# Nanobody mutations at the interface with a CdiI immunity protein domain

The target is a CdiI immunity protein domain-containing protein from Alphaproteobacteria, and the sequence used here may cover just one of its domains.

Target sequence: MGKVGRLIEIVERLSEFDEYDTIYASEPWTEDPDAMVATGLDTGRSPPEAVEAGLEYFLEIHISREVIEGWLASIEEKPSLSAVCQRLIQYAVNDA

Starting nanobody (VHH): QVQLVESGGGVVQPGRSLRLSCAASGFTLRGRNMGWYRQAPGKQRELVASIYGPRDTITYADSVKGRFTISRDNSKNTMYLQMNSLKPEDTAVYYCAKFRGGGNISNVTYWGQGTQVTVSS

This is the structural model for those sequences.
């Protein structure tokens, strides 16, 4: 939580984080950016630890879960962790 | 594709009320960072009100506090702005906005087309 790691590791453990927290990630958001989970400020500004680590807003935890759940419900085969991570990156890039 | 469509604008006398709607499509509104901006003639676009995250954290510009209320109905995928005690200085085009992170205008990723509100005697 506030520790810089890898985005794919955060996605693997997505169910363990607080739904009110936010993922921050280093650009470019390719396969394996640096990332952390932290609590965003009331105004939606990035917390100091994310700013100091050079990480940009990526997606809130609750949004990430909803996107994955909706995607999984629309497909027949279970995707790889890498594919799940790429789906989230696509969503974050488009903000939709 | 993401679309934001505002409605509910009009011409009203000072002291009256209007309710603006922003119908969202192409994404689920619940929990997303949304706001209302306005632009008066000859002025820069400014934040009026915002609603953030799953707790619906709300902010207001000082000029509208106590008079305007932002809300959303997630079952209709629609955001609202209730505008009470309208003043001539509230005259502007009002825009629905979707943004990532904070309510800074540089964070807006999608804009609606806008709806005109005119307050005049």
């Amino acid at each position: 939580m506030g520790k810089v790691g890898r985005l794919i590791e955060i996605v693997e453990r997505l169910s363990e984080f607080d739904e009110y927290d936010t993922i921050y990630a280093s650009e470019p958001w390719t396969e394996d950016p640096d990332a952390m989970v932290a609590t965003g400020l009331d105004t939606g500004r990035s917390p100091p630890e994310a700013v100091e680590a050079g990480l940009e807003y990526f997606l809130e935890i609750h949004i990430s879960r909803e996107v994955i759940e909706g995607w999984l419900a629309s497909i027949e085969e279970k995707p790889s962790l890498s594919a799940v991570c790429q789906r989230l990156i696509q969503y974050a890039v488009n903000d939709a | 594709q993401v679309q934001l469509v505002e409605s509910g604008g009009g011409v009203v006398q000072p002291g009256r009320s209007l309710r603006l709607s922003c119908a969202a499509s192409g994404f689920t509104l619940r929990g997303r960072n949304m706001g209302w901006y306005r632009q008066a003639p000859g002025k820069q676009r400014e934040l009026v009100a915002s609603i953030y995250g799953p707790r619906d954290t709300i902010t207001y510009a000082d000029s509208v506090k106590g008079r305007f209320t932002i809300s959303r109905d997630n079952s209709k995928n629609t955001m609202y702005l209730q505008m009470n005690s309208l003043k001539p200085e509230d005259t502007a085009v009002y825009y629905c906005a979707k943004f990532r992170g904070g309510g800074n205008i540089s964070n807006v990723t999608y804009w609606g087309q806008g709806t005109q509100v005119t307050v005049s005697s």

The site on the target is rich in acidic residues. It includes helical positions (His62, Ile63, Glu66 and Tyr91 to Asn94), strand positions (Tyr57 and Glu60) and loops (Glu19, Tyr20, Asp42 to Arg45, and the C-terminal Asp95 and Ala96). Numbering is sequential along each chain and follows no antibody scheme.

All structures and effects described here are computed predictions, and real binding may differ. Each mutant is compared with the parent sequence, meaning the best design up to that point, and its mutations carry forward only if it ranks higher.

## Tyr110→Ser

With Tyr110→Ser in CDR3, the nanobody ranks far lower. The tyrosine lies against the target's Asp95 and hydrogen bonds to the backbone of Asn94. Serine also has a hydroxyl but is probably too short to do either job, and the mutant cannot be placed reliably on the target.

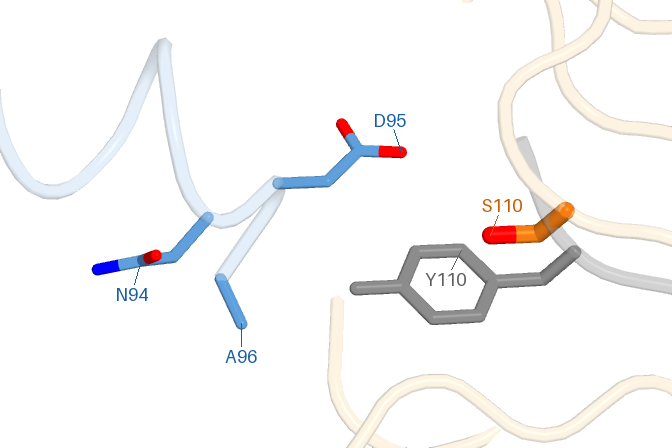
Tyr110→Ser, with the old side chain in gray, the new one in orange and target residues Asn94, Asp95 and Ala96 in blue. Only one of the repeated predictions is pictured each time, with dashes for its possible hydrogen bonds; only those that persist from model to model count as bonds in the text.

## Tyr52→Asn and Phe99→Arg

Combining Tyr52→Asn in CDR2 with Phe99→Arg in CDR3 makes the modelled interaction much weaker. In the parent sequence, Tyr52 rests on the target's Thr43, while Phe99 only grazes Asp95. The mutant's binding mode is uncertain, and with two aromatic rings removed together, the loss cannot be assigned to either.

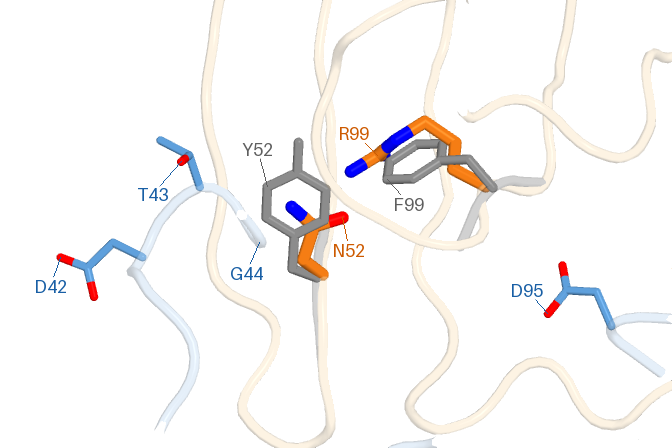
Tyr52→Asn and Phe99→Arg overlaid on the parent's pose, with target residues Asp42 to Gly44 and Asp95.

## Arg30→Val

The CDR1 mutant Arg30→Val is expected to be a weaker binder. Arg30 makes only marginal contact with the target's Glu66, yet the predicted complex is poorly defined without it. A positive charge may help near this acidic surface even without a salt bridge.

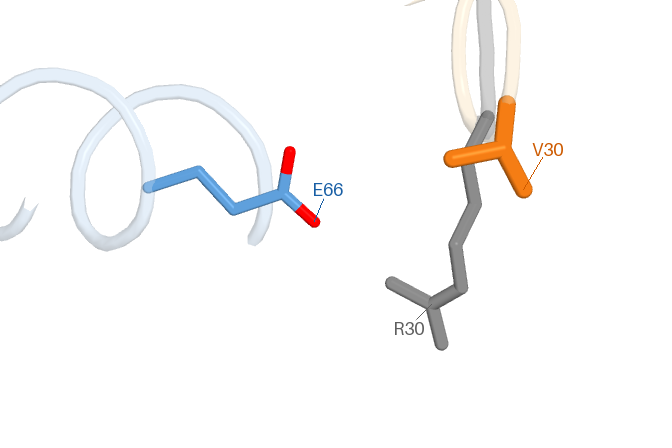
Arg30→Val overlaid on the parent's pose, with target residue Glu66.

## Pro54→His and Thr109→Asp

A mutant carrying Pro54→His in CDR2 and Thr109→Asp in CDR3 ranks far worse. Pro54 sits against the target's Tyr20 and His62, and Thr109 touches and hydrogen bonds to its Asp95. No dependable arrangement emerges for the replacements. Repulsion between the new aspartate and Asp95 is plausible, although the histidine could also contribute.

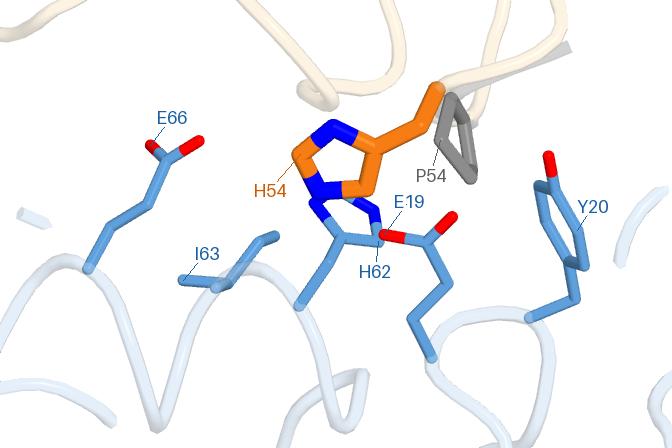
Pro54→His overlaid on the parent's pose, with target residues Glu19, Tyr20, His62, Ile63 and Glu66.

## Pro54→Leu

Pro54→Leu in CDR2 ranks better and becomes part of the parent sequence. Leucine keeps proline's contacts with the target's Tyr20 and His62 and also reaches Glu19. The longer nonpolar side chain probably covers this patch, with its two rings, more fully.

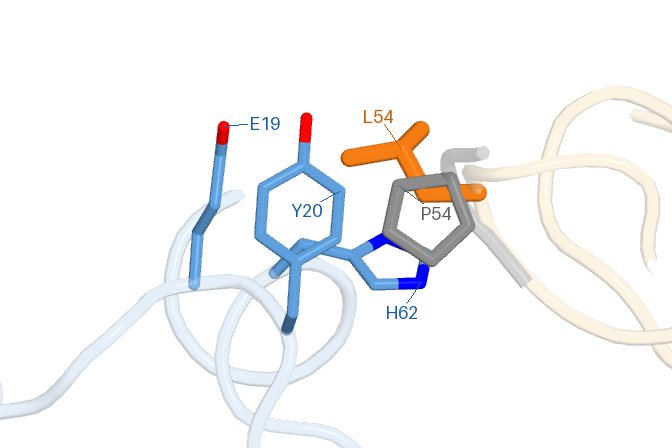
Pro54→Leu beside target residues Glu19, Tyr20 and His62.

## Arg100→Tyr

The modelled interaction gets much weaker with Arg100→Tyr in CDR3. Arginine lies along the target's Tyr57 and Asp95 and hydrogen bonds to the backbone of Ala92 and Val93, near the end of a helix. Such helix ends expose carbonyl oxygens that suit a positive group with several hydrogen bond donors. Tyrosine offers no equivalent, which may be why the mutant has no well-defined position on the target.

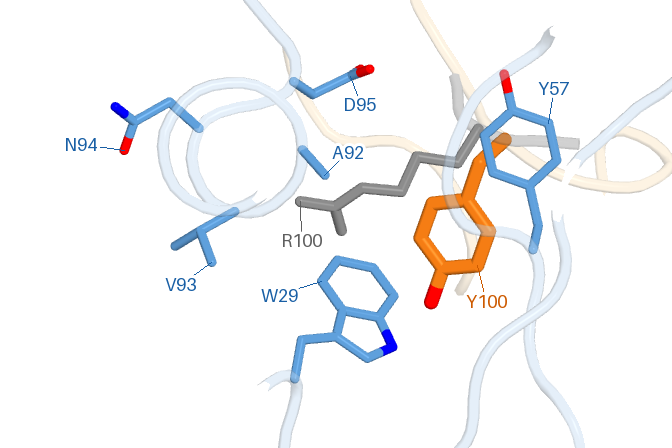
Arg100→Tyr overlaid on the parent's pose, with target residues Trp29, Tyr57 and Ala92 to Asp95.

## Gly102→Trp

Gly102→Trp in CDR3 is expected to give a stronger binder and is carried forward. In the current parent sequence, the glycine only brushes the target's Thr43 and Gly44, whereas tryptophan settles against Gly44 and Arg45. The gain likely comes from having a side chain that can engage this loop.

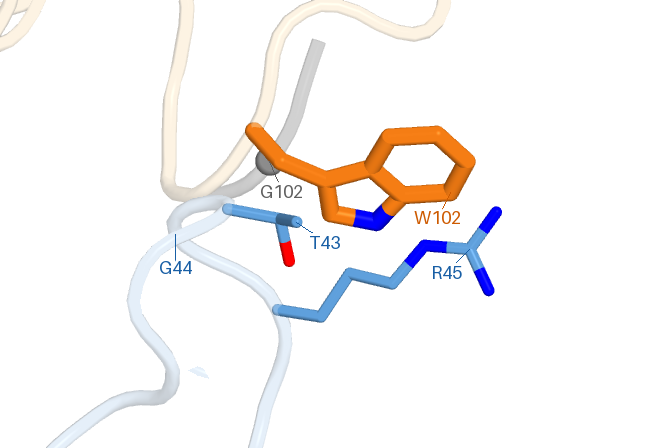
Gly102→Trp beside target residues Thr43, Gly44 and Arg45.

## Lys98→Arg

The CDR3 mutation Lys98→Arg ranks far lower. Both residues form a salt bridge with the target's Asp95 and a hydrogen bond to its backbone, so the difference shows up in their neighbors. The nanobody's Arg100 loses its hydrogen bonds to the backbone of Ala92 and Val93, and Tyr110 switches its bond from the backbone of Asn94 to that of Asp95. The bulkier arginine appears to disturb the surrounding network even though it preserves the charge.

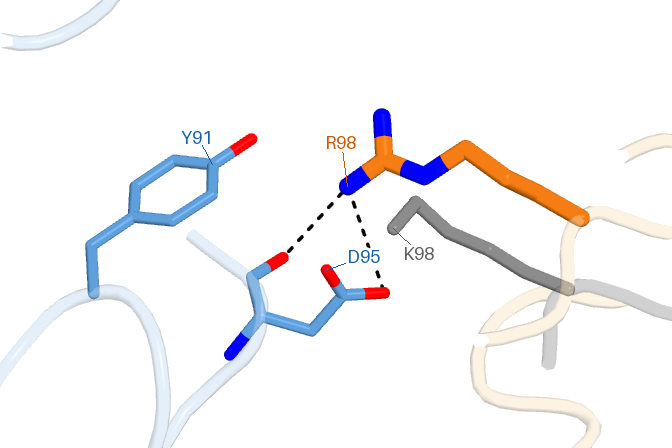
Lys98→Arg with target residues Tyr91 and Asp95.

## Arg32→Gln and Trp102→Val

Together, Arg32→Gln in CDR1 and Trp102→Val in CDR3 rank far worse. Arg32 leans on the target's Ile63, forms a salt bridge with Glu66 and hydrogen bonds to Tyr91, while Trp102 covers Gly44 and Arg45. Glutamine lacks the charge and valine has less reach. Either could matter, and the mutant's predicted structure is too uncertain to show what contacts survive.

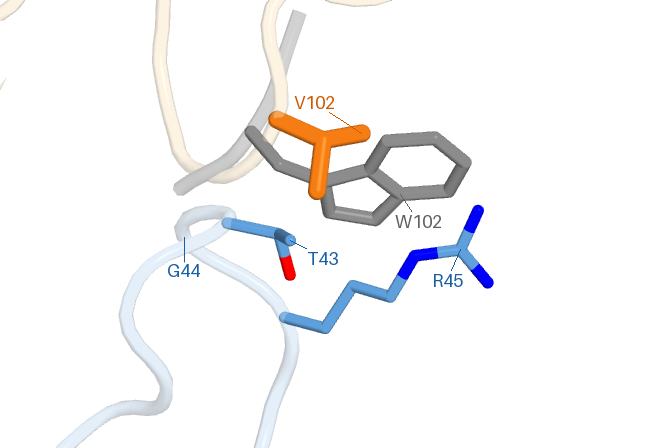
Trp102→Val with target residues Thr43, Gly44 and Arg45.

## Tyr110→Phe

A weaker binder is expected from Tyr110→Phe in CDR3. The ring still rests against the target's Asp95 and Ala96, but the hydrogen bond to the Asn94 backbone disappears along with the hydroxyl. Serine's larger drop at this position suggests that both the ring and the hydroxyl at its tip contribute.

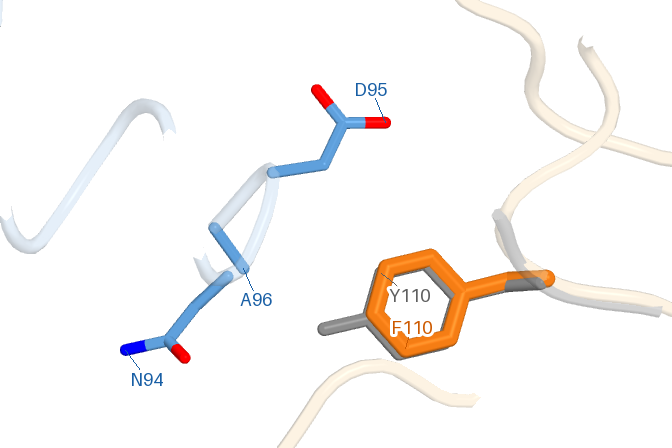
Tyr110→Phe next to target residues Asn94, Asp95 and Ala96.

## Arg32→Met

When CDR1 carries Arg32→Met, the modelled interaction gets much weaker. Methionine is long and flexible enough that it might still meet the target's Ile63, but it cannot replace the salt bridge to Glu66 and is a poor hydrogen bond partner for Tyr91. Those losses may explain why the nanobody is no longer docked with any certainty.

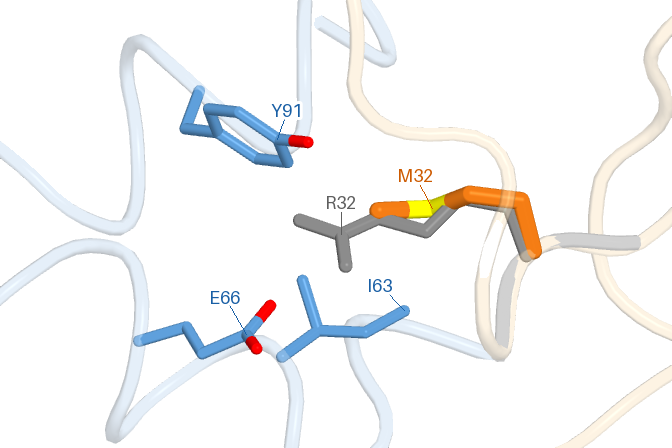
Arg32→Met with target residues Ile63, Glu66 and Tyr91.

## Gly101→Ile

Gly101→Ile in CDR3 ranks far below the parent sequence. The glycine's faint contacts with the target's Gly44 and Tyr57 do not explain this, and the mutant yields no trustworthy complex. A branched side chain may not fit here, or the loop may need glycine's backbone freedom.

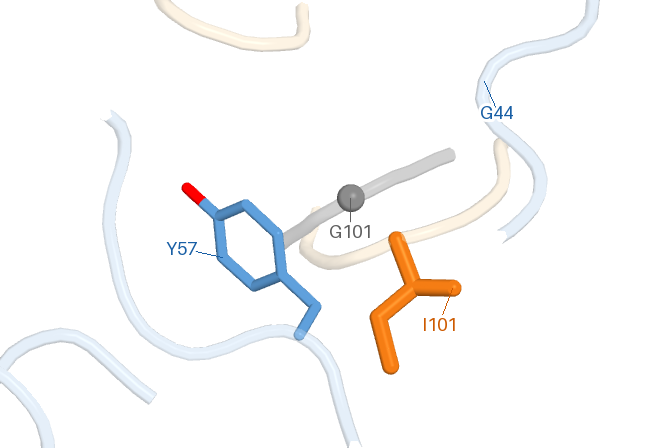
Gly101→Ile with target residues Gly44 and Tyr57.

## Phe99→Tyr

With Phe99→Tyr in CDR3, the design ranks worse. Either ring makes only glancing contact with the target's Asp95, so the interface offers no clear reason for the cost of the added hydroxyl.

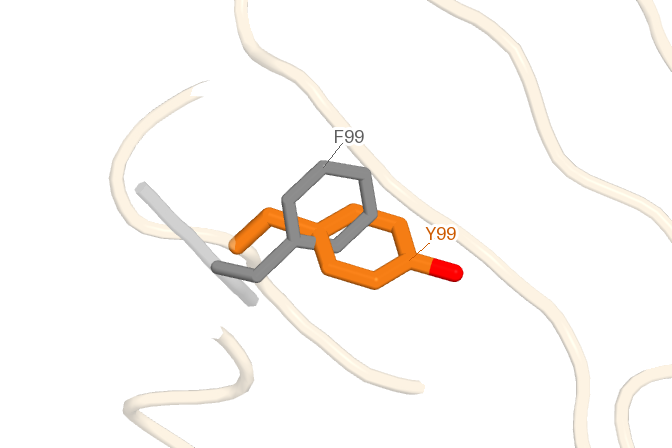
Phe99→Tyr, with no target residue near enough to be drawn.

## Tyr52→Arg and Trp102→Asp

Pairing Tyr52→Arg in CDR2 with Trp102→Asp in CDR3 makes the modelled interaction stronger, and both mutations are kept. In the parent sequence at this stage, Tyr52 contacts the target's Thr43 and Gly44 and hydrogen bonds to the backbone of Asp42, Thr43 and Gly44. Arg52 retains the interactions with Asp42 and Thr43 but gives up those with Gly44.

Like the tryptophan, Asp102 lies against the target's Gly44 and Arg45, and it adds a backbone-to-backbone hydrogen bond with Gly44 and a salt bridge with Arg45. The pair may match this loop's charges better, but neither mutation can be credited alone.

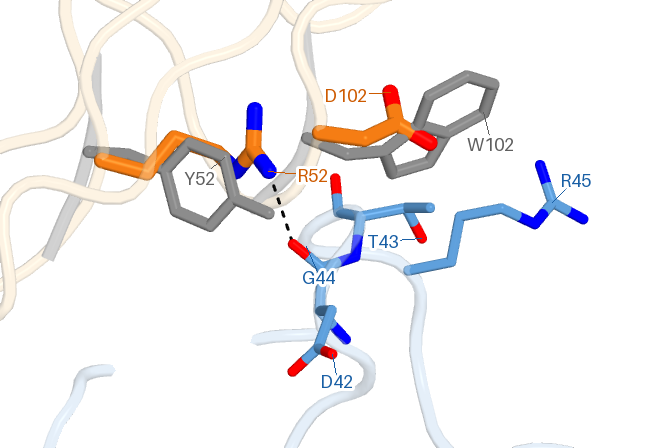
Tyr52→Arg and Trp102→Asp along target residues Asp42 to Arg45.

## Thr28→Arg

The CDR1 mutant Thr28→Arg ranks higher and becomes the parent sequence. Threonine hardly reaches the target's Glu66, while the longer arginine lies against it and forms a salt bridge, a likely source of the gain. The nanobody's Asn33 also regains a hydrogen bond to the target's Glu60 that is present in the starting design.

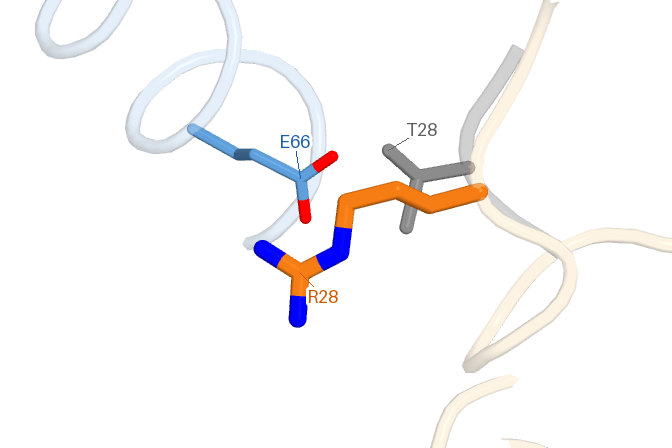
Thr28→Arg beside target residue Glu66.

## Asn33→Ile and Lys98→His

The mutant with Asn33→Ile in CDR1 and Lys98→His in CDR3 is expected to be a much weaker binder. Isoleucine's side chain cannot reproduce the hydrogen bond to the target's Glu60. Histidine, shorter than lysine and mostly neutral, is unlikely to maintain the salt bridge and backbone hydrogen bond at the target's Asp95. The mutant's placement is unresolved, and the two effects cannot be separated.

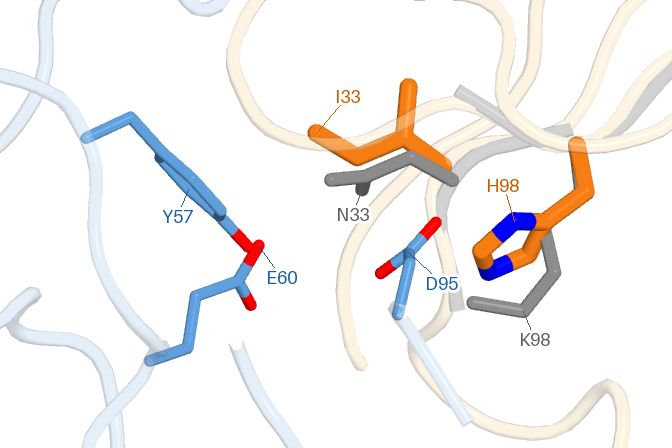
Asn33→Ile and Lys98→His overlaid on the parent's pose, with target residues Tyr57, Glu60 and Asp95.

## Arg32→Phe

Arg32→Phe in CDR1 ranks far lower. Phenylalanine keeps the contact with the target's Ile63 but loses the salt bridge to Glu66 and the hydrogen bond to Tyr91. As with methionine, nonpolar bulk seems unable to make up for arginine's polar interactions.

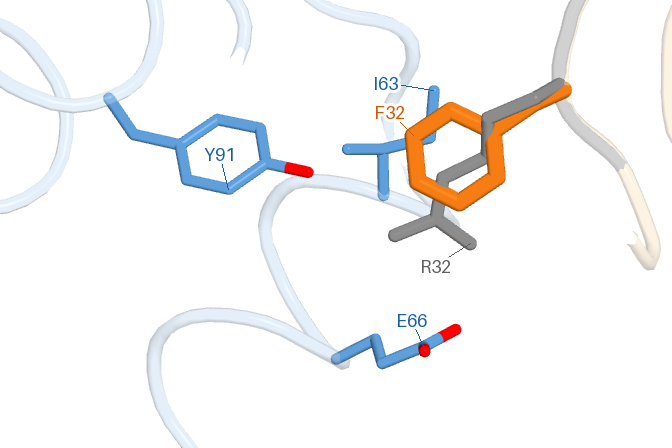
Arg32→Phe with target residues Ile63, Glu66 and Tyr91.

## Thr28→Arg, Tyr52→Arg, Pro54→Leu and Gly102→Asp combined

The best design overall differs from the start by these four mutations. It ranks far higher than the starting nanobody, and its interface is predicted with confidence.

Final sequence: QVQLVESGGGVVQPGRSLRLSCAASGFRLRGRNMGWYRQAPGKQRELVASIRGLRDTITYADSVKGRFTISRDNSKNTMYLQMNSLKPEDTAVYYCAKFRGDGNISNVTYWGQGTQVTVSS

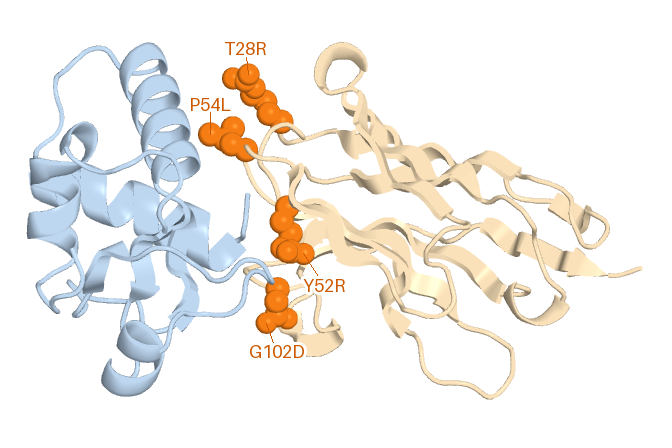
The whole final complex, with the target in pale blue, the nanobody in pale orange and the side chains that differ from the start as orange spheres.

## What this target wants from a binder

The predictions favor positive charges and hydrogen bond donors placed precisely against an acidic surface. Around the target's Asp95 and the helix end before it, CDR3 carries the interface through Lys98, Arg100, Thr109 and Tyr110. Position 98 favors lysine even over arginine, position 100 an arginine that bonds to the target backbone, and position 110 a ring with a hydroxyl. In CDR1, arginines at 28 and 32 pair with the target's Glu66, and Asn33 supplies a polar partner for Glu60.

In CDR2, the nonpolar Leu54 suits the patch around the target's Tyr20, which the nanobody's Arg55 also touches. Arg52 and Asp102 are favored as a pair along the target loop from Asp42 to Arg45. In the final complex they hold it through close contact and hydrogen bonds to its backbone, and the salt bridge to Arg45 is no longer seen.

The predictions disfavor nonpolar replacements for the nanobody's Arg30 or Arg32, tyrosine at 100, and loss of the ring or hydroxyl at 110. They also favor keeping Phe99 and Gly101, where the substitutions tried rank lower even though both residues have little contact with the target.